Student: What is the target, and where is its site?

Tutor: It is a single-stranded DNA-binding protein from Gammaproteobacteria. The site spans several strands, a helix and nearby loops.

Student: Here is the target sequence: MARGINKVIIVGNLGRDPEIRYTQSGDAIANITVATSESWKDRNTGQQQENTEWHRIVLFRRLGELAGEYLRKGSQVYYRRQTKNTKMARSKRARALHHRNCC

And here is the starting minibinder, 70 residues long: DEEAKEIFKEIAKIYKKNKGKPNSVERFLEELDEFLEENDANVEVIFDPRTRTLIFMYDDEVYEVKLEDD

A model of the two together, with the target as the first chain:
């Protein structure tokens, strides 16, 4: 079975101030655009090369509000998201009912 | 939340451990990633190294913390 990765990590700088909008229910939605840059030496020409990738990250509710308050154009950020933790956080709050017999 | 306080305390130790070393931010982020994975903590984390502000969501609540605060 091939191993997979269930994680997104982006380390870079915002290209503009966060864009904030609100849902019908009043929850914040923040959009940030993060630039990540890589550089290398072109093995054909020997010249220094650079590539910038732009990542759009959407942040919801309180996380989005705080991002809009603290981040601005040029801010360096570390963003990490991993979906499997939602289940464990719920189980920990529920006192790890069944599967956590070994604990 | 007591668990969130303990998580932040560990993150602050990781930050202090790597502060002042070459590539300190990169070292901190690598160790932070390992810590978060080992503890199944937080679905989303944002860290701004210029302001040393950490924003993380734990247990459906969002915390905003500055590192190096006593």
């Amino acid at each position: 079975m091939a191993r997979g990765i269930n994680k997104v990590i982006i380390v870079g700088n915002l290209g503009r101030d966060p864009e904030i909008r609100y849902t019908q229910s009043g929850d914040a939605i923040a959009n940030i655009t993060v630039a990540t840059s890589e550089s290398w030496k072109d093995r054909n020409t020997g010249q220094q090369q650079e590539n910038t990738e732009w990542h759009r990250i959407v942040l919801f509710r309180r996380l989005g509000e705080l991002a809009g308050e603290y981040l601005r154009k040029g801010s360096q950020v570390y963003y990490r998201r991993q979906t499997k933790n939602t289940k464990m956080a719920r189980s920990k709050r529920a006192r790890a009912l069944h599967h956590r017999n070994c604990c | 939340d007591e668990e969130a306080k303990e998580i932040f305390k560990e993150i602050a130790k990781i930050y202090k451990k790597n502060k002042g070393k070459p590539n300190s931010v990169e070292r901190f982020l690598e160790e932070l990633d390992e810590f978060l994975e080992e503890n199944d903590a937080n679905v989303e984390v944002i860290f701004d190294p210029r302001t040393r502000t950490l924003i993380f969501m734990y247990d459906d609540e969002v915390y905003e913390v500055k590192l190096e605060d006593d």

How are its mutants judged?

Tutor: Structures and outcomes alike come from computation, with nothing measured in an assay. Each mutant is made from the best design so far, the incumbent, and compared with it. The starting design has no reliable placement on the target.

Student: What does D48H do, in the binder's first strand?

Tutor: It is predicted to strengthen binding and becomes the incumbent. The binder now has a defined pose, with its His48 resting against target Leu71 and hydrogen bonding to target Ser75. A largely neutral ring probably suits this partly hydrophobic spot better than a carboxylate.

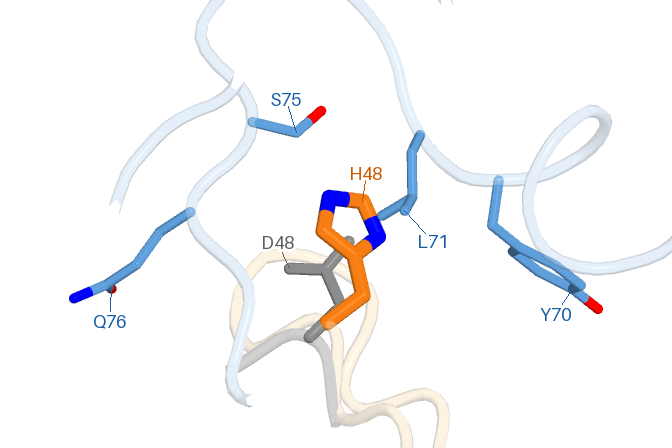
D48H, with the old side chain gray, the new one orange, and target Tyr70, Leu71, Ser75 and Gln76 blue. Each close-up shows one of several predicted models, with close polar atoms joined by dashes; the text counts only contacts that most of the models share.

Student: And I55V, in the second strand?

Tutor: The modelled interaction gets much weaker. Binder Ile55 lies against Leu63 and Leu66 of the target helix, and with valine the binder cannot be placed reliably. The shorter side chain may underfill that patch.

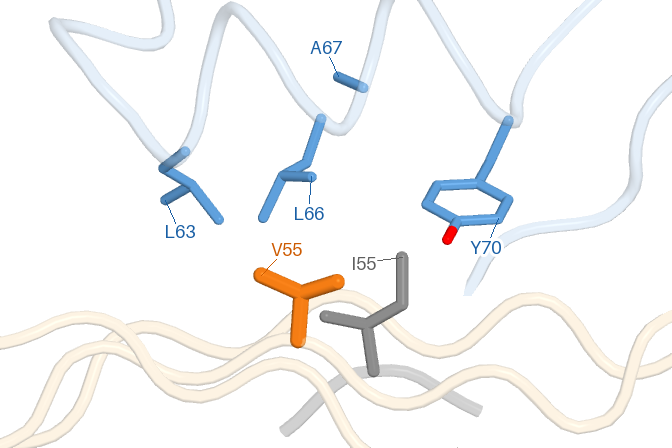
I55V beside target Leu63, Leu66, Ala67 and Tyr70.

Student: What about T53D, in the same strand?

Tutor: It is predicted to weaken binding greatly. Binder Thr53 touches target Tyr70, whereas aspartate leaves no dependable pose, perhaps because a charge is costly to bury against an aromatic ring.

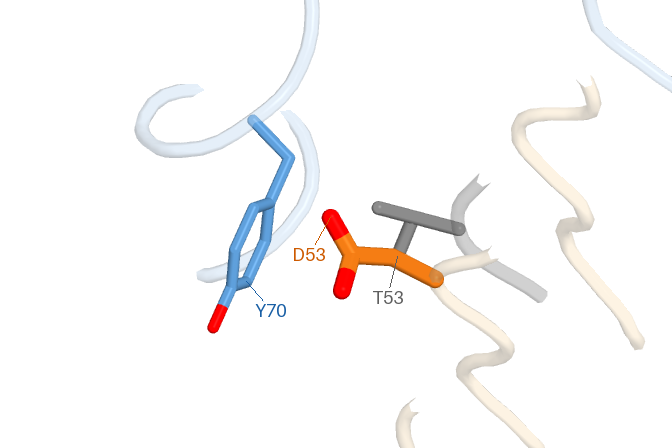
T53D beside target Tyr70.

Student: How does I55F fare?

Tutor: The modelled interaction gets weaker, so isoleucine stays. Phenylalanine still meets target Leu66 but trades Leu63 for Tyr70, and binder Glu64 loses touch with target Leu66. With valine also disfavored, fit seems to matter beyond hydrophobicity.

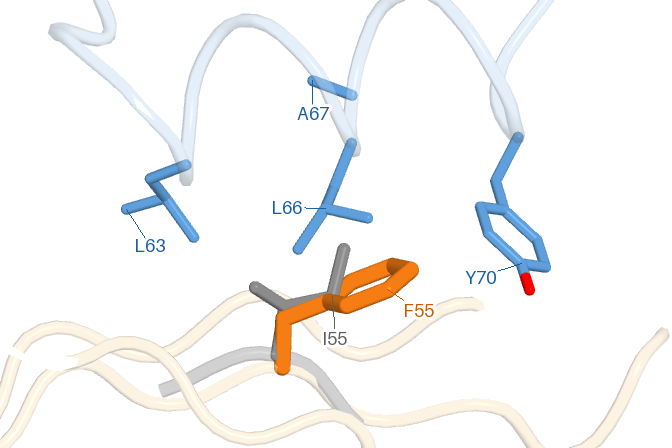
I55F beside target Leu63, Leu66, Ala67 and Tyr70.

Student: What happens with P49I, in the loop after the first strand?

Tutor: This replacement is predicted to strengthen binding and is kept. Isoleucine retains proline's contact with target Gln76 and adds a hydrogen bond between their backbones, while binder His48 settles against target Ser75. Proline has no backbone NH to donate, so removing it plausibly helps the chains pair.

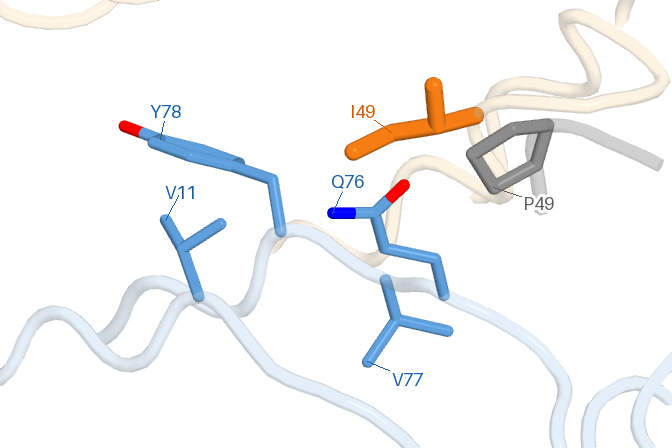
P49I beside target Val11, Gln76, Val77 and Tyr78.

Student: And I46V, within the first strand?

Tutor: Predicted binding is about the same, and the incumbent stands. Valine holds target Leu59 and Tyr79 but gives up Leu63 and Val77. Binder Ile49 picks up target Val77, which may compensate.

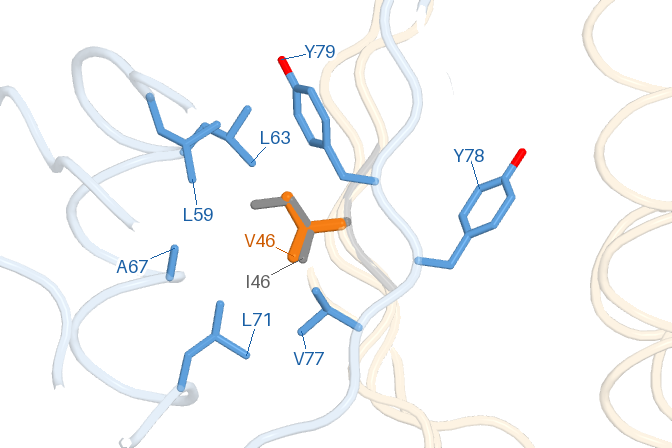
I46V among target Leu59, Leu63, Val77 and Tyr79.

Student: What does E37S do, in the second helix?

Tutor: The modelled interaction hardly changes, so this mutant is set aside. Glutamate's salt bridge with target Lys7 gives way to serine hydrogen bonds with target Lys7 and Arg80, apparently an even exchange.

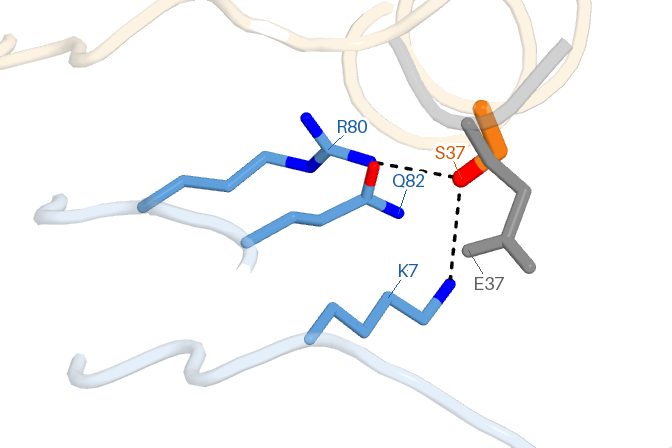
E37S beside target Lys7, Arg80 and Gln82.

Student: And L29K, in that helix?

Tutor: It is predicted to weaken binding sharply. Leucine sits against target Tyr78, and lysine reaches target Ile9 and Val11 as well. The wider contact probably cannot repay putting a charge on a hydrophobic surface.

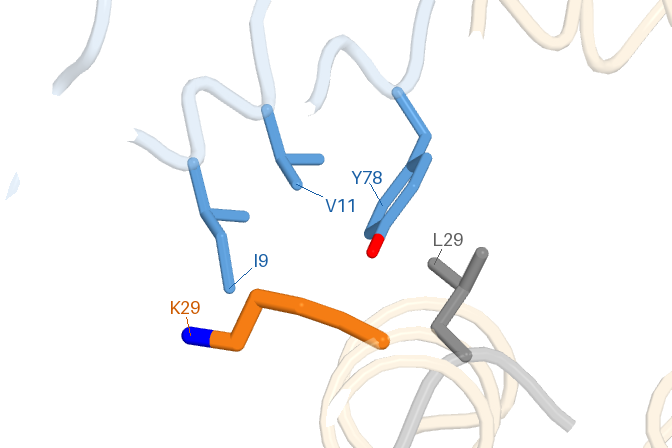
L29K beside target Ile9, Val11 and Tyr78.

Student: What about L36Q, two turns along?

Tutor: Here the modelled interaction gets weaker. Both side chains lean on target Arg80, but binder Leu32 loses target Tyr78. Leucine may better suit arginine's nonpolar stem and keep the helix seated.

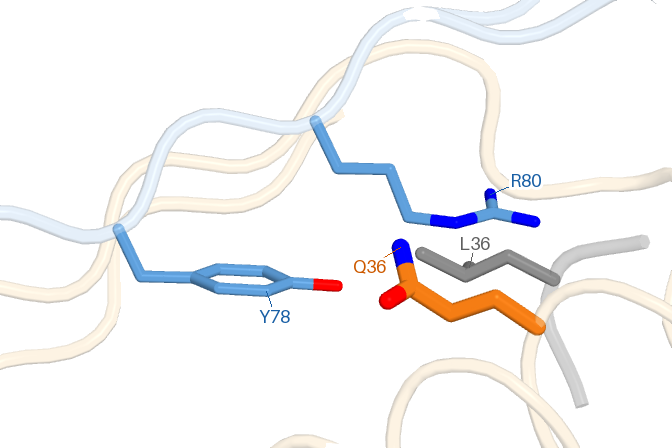
L36Q beside target Tyr78 and Arg80.

Student: How does A41I do, in the loop after that helix?

Tutor: The modelled interaction gets stronger, giving a new incumbent. Alanine only grazes target Gln82, and isoleucine grazes target Arg80 and Gln82. Such faint contacts do not explain the gain.

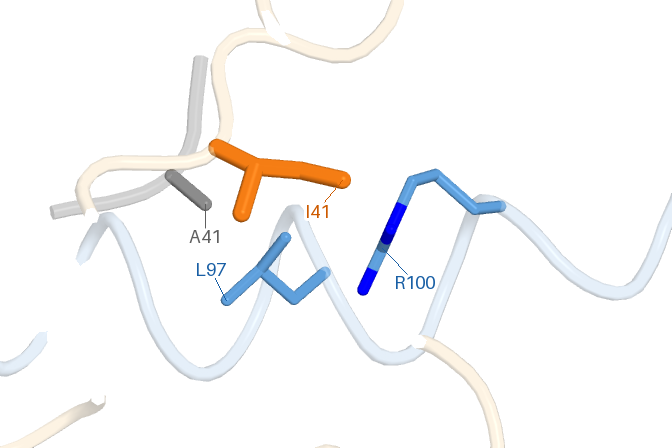
A41I with target Leu97 and Arg100, the old binder overlaid on the new pose.

Student: And D33P, back in the second helix?

Tutor: Binding is predicted to weaken greatly. Binder Asp33 forms salt bridges with target Lys7 and Arg80 and touches target Ile9; proline keeps only the Ile9 contact. Binder Ile41 and Val43 gain backbone hydrogen bonds to target Arg80, while binder His48 no longer nestles against target Ser75. Lost charge pairing and proline's strain on a helix are both likely causes.

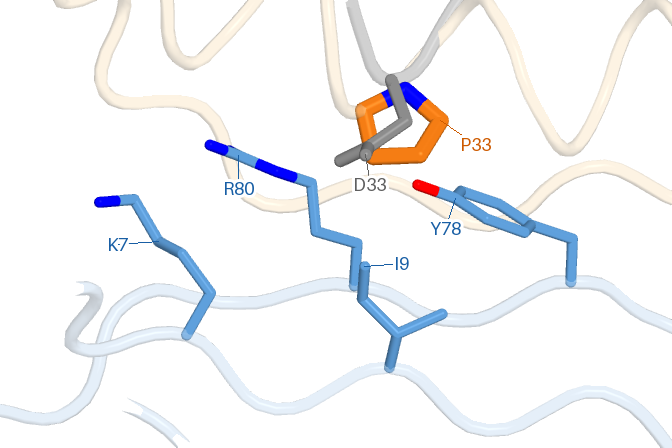
D33P beside target Lys7, Ile9, Tyr78 and Arg80.

Student: What comes of E37S+T53I?

Tutor: Together they are predicted to strengthen binding, and both are carried forward. Binder Glu37, which by now lies against target Lys7 and forms salt bridges with it and Arg80, becomes a serine hydrogen bonded to both. Binder Ile53 meets target Tyr70 as threonine does, but with more nonpolar surface. E37S alone is neutral, which points toward T53I, though that comparison involves an earlier incumbent.

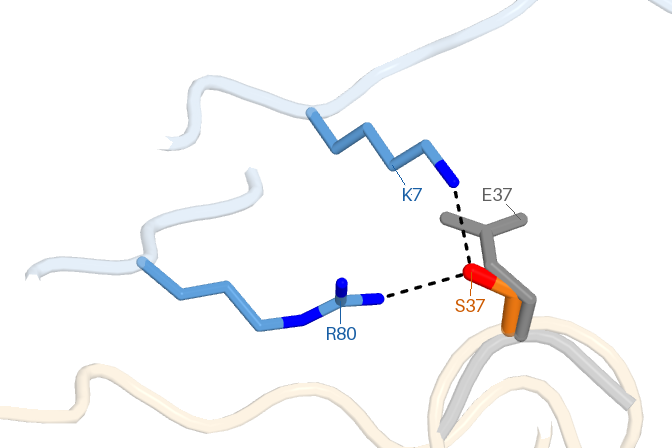
E37S with target Lys7 and Arg80, the old binder overlaid on the new pose.

Student: What about E68A, near the binder's C terminus?

Tutor: Predicted binding is essentially unchanged, and glutamate stays. Neither side chain has a lasting contact with the target.

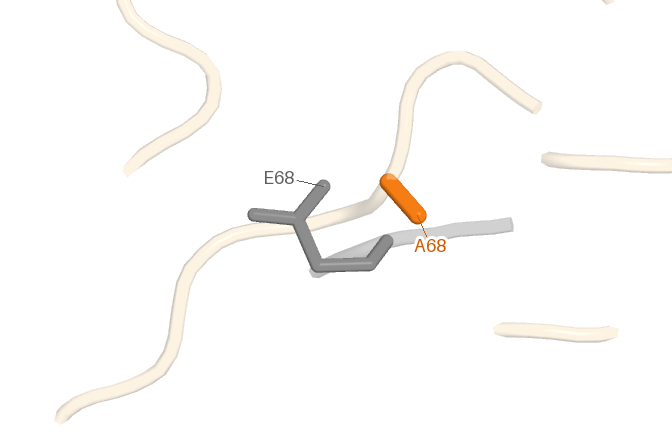
E68A, with no target residue near enough to draw.

Student: And I7V, in the first helix?

Tutor: The modelled interaction stays about level, so it is not adopted. Isoleucine makes no consistent contact, and valine merely brushes target Leu97.

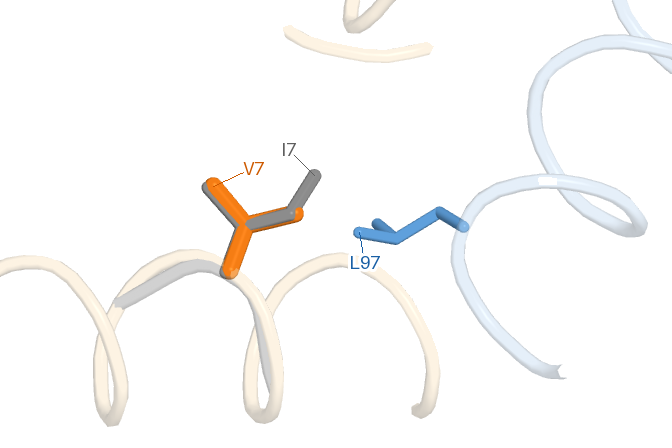
I7V with target Leu97, the old binder overlaid on the new pose.

Student: What does V43A do, in the loop before the first strand?

Tutor: It makes little difference to predicted binding, and valine remains. Valine skims target Arg80, Arg81 and Gln82, and alanine still skims both arginines, so little seems at stake.

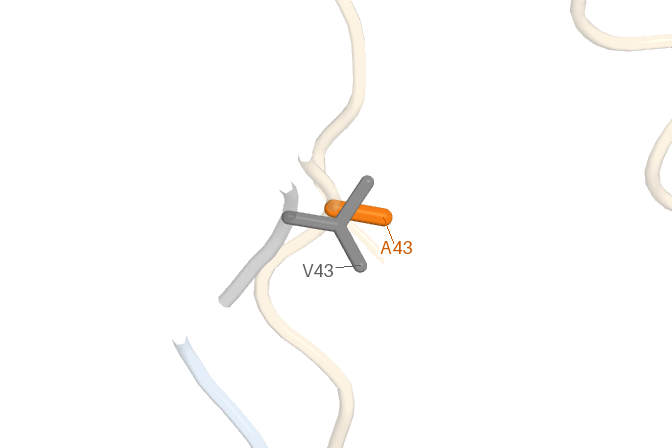
V43A, with no target residue near enough to draw.

Student: How about M57E, in the second strand?

Tutor: The modelled interaction is much the same, and the incumbent holds. Methionine has no persistent target contact, and glutamate only just reaches target Leu63, so its charge probably stays exposed.

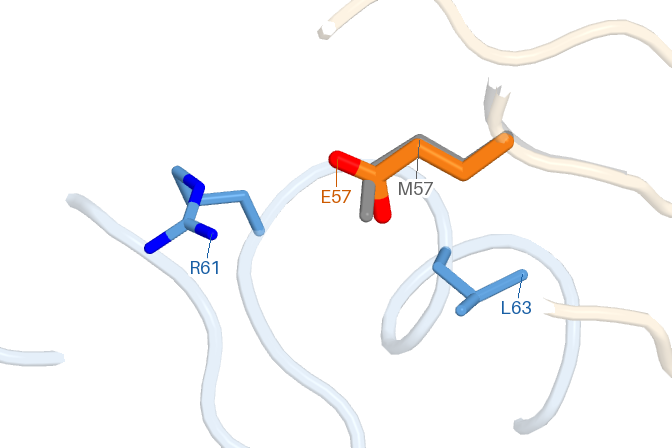
M57E with target Arg61 and Leu63, the old binder overlaid on the new pose.

Student: And I49V?

Tutor: That is predicted to weaken binding. Valine keeps both the backbone hydrogen bond and the contact with target Gln76, and binder Asp33 even gains contact and a hydrogen bond with target Tyr78. These contacts do not explain the loss, but it suggests that backbone pairing is not all that isoleucine provides.

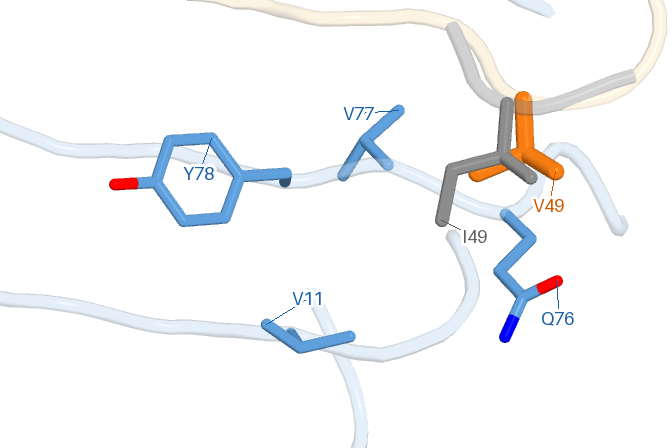
I49V beside target Val11, Gln76, Val77 and Tyr78.

Student: What about D1W+E44L, at the N terminus and in the first strand?

Tutor: The modelled interaction gets far weaker. Neither residue at binder position 1 engages the target steadily. Binder Leu44 keeps glutamate's contacts with target Leu63, Tyr79 and Arg81 but loses the hydrogen bond to Tyr79, and binder Ile55 slips off target Leu63. That casts suspicion on E44L, although neither replacement is tested alone.

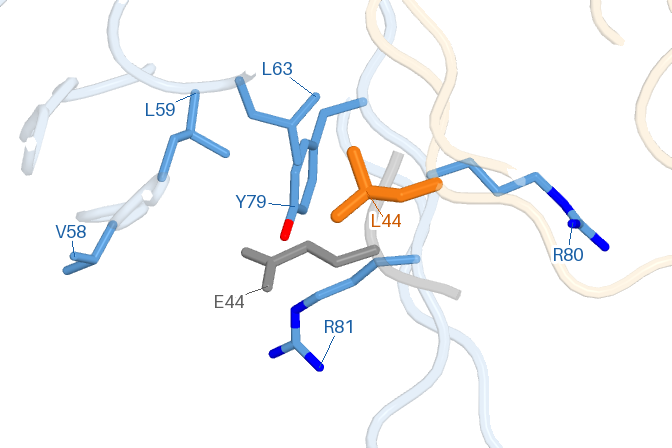
E44L among target Leu59, Leu63, Tyr79 and Arg81.

Student: Which design is best overall?

Tutor: The one carrying E37S+A41I+D48H+P49I+T53I. It is predicted to bind far more strongly than the start, with a confidently modelled interface. Its sequence is: DEEAKEIFKEIAKIYKKNKGKPNSVERFLEELDEFLSENDINVEVIFHIRTRILIFMYDDEVYEVKLEDD

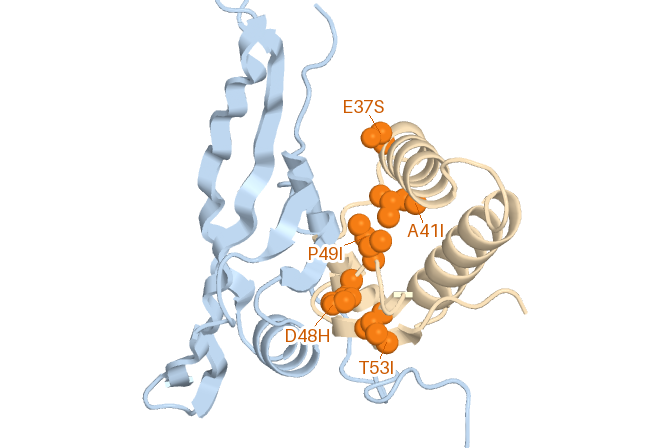
The final complex, with the target pale blue, the binder pale orange and side chains that differ from the start as orange spheres.

Student: So what does this target want from a binder?

Tutor: The predictions favor backbone pairing of binder Val45, Phe47 and Ile49 with target Arg80, Tyr78 and Gln76. Along that binder stretch, they prefer histidine to aspartate at 48 and isoleucine to proline or valine at 49, while 46 accepts isoleucine or valine. Binder Glu44, hydrogen bonded to target Tyr79, is probably worth keeping, and binder Ile41 is favored for unclear reasons.

Against Leu63, Leu66 and Tyr70 of the target helix, they favor well-fitted hydrophobic side chains: isoleucine at binder position 55 and probably at 53. In the binder's second helix, they favor leucines at 29 and 36, against target Tyr78 and Arg80, with aspartate at 33 and serine or glutamate at 37 facing target Lys7 and Arg80.

On the binder, they argue against lysine at 29, proline at 33, glutamine at 36, aspartate at 53, and either a smaller or a bulkier side chain at 55.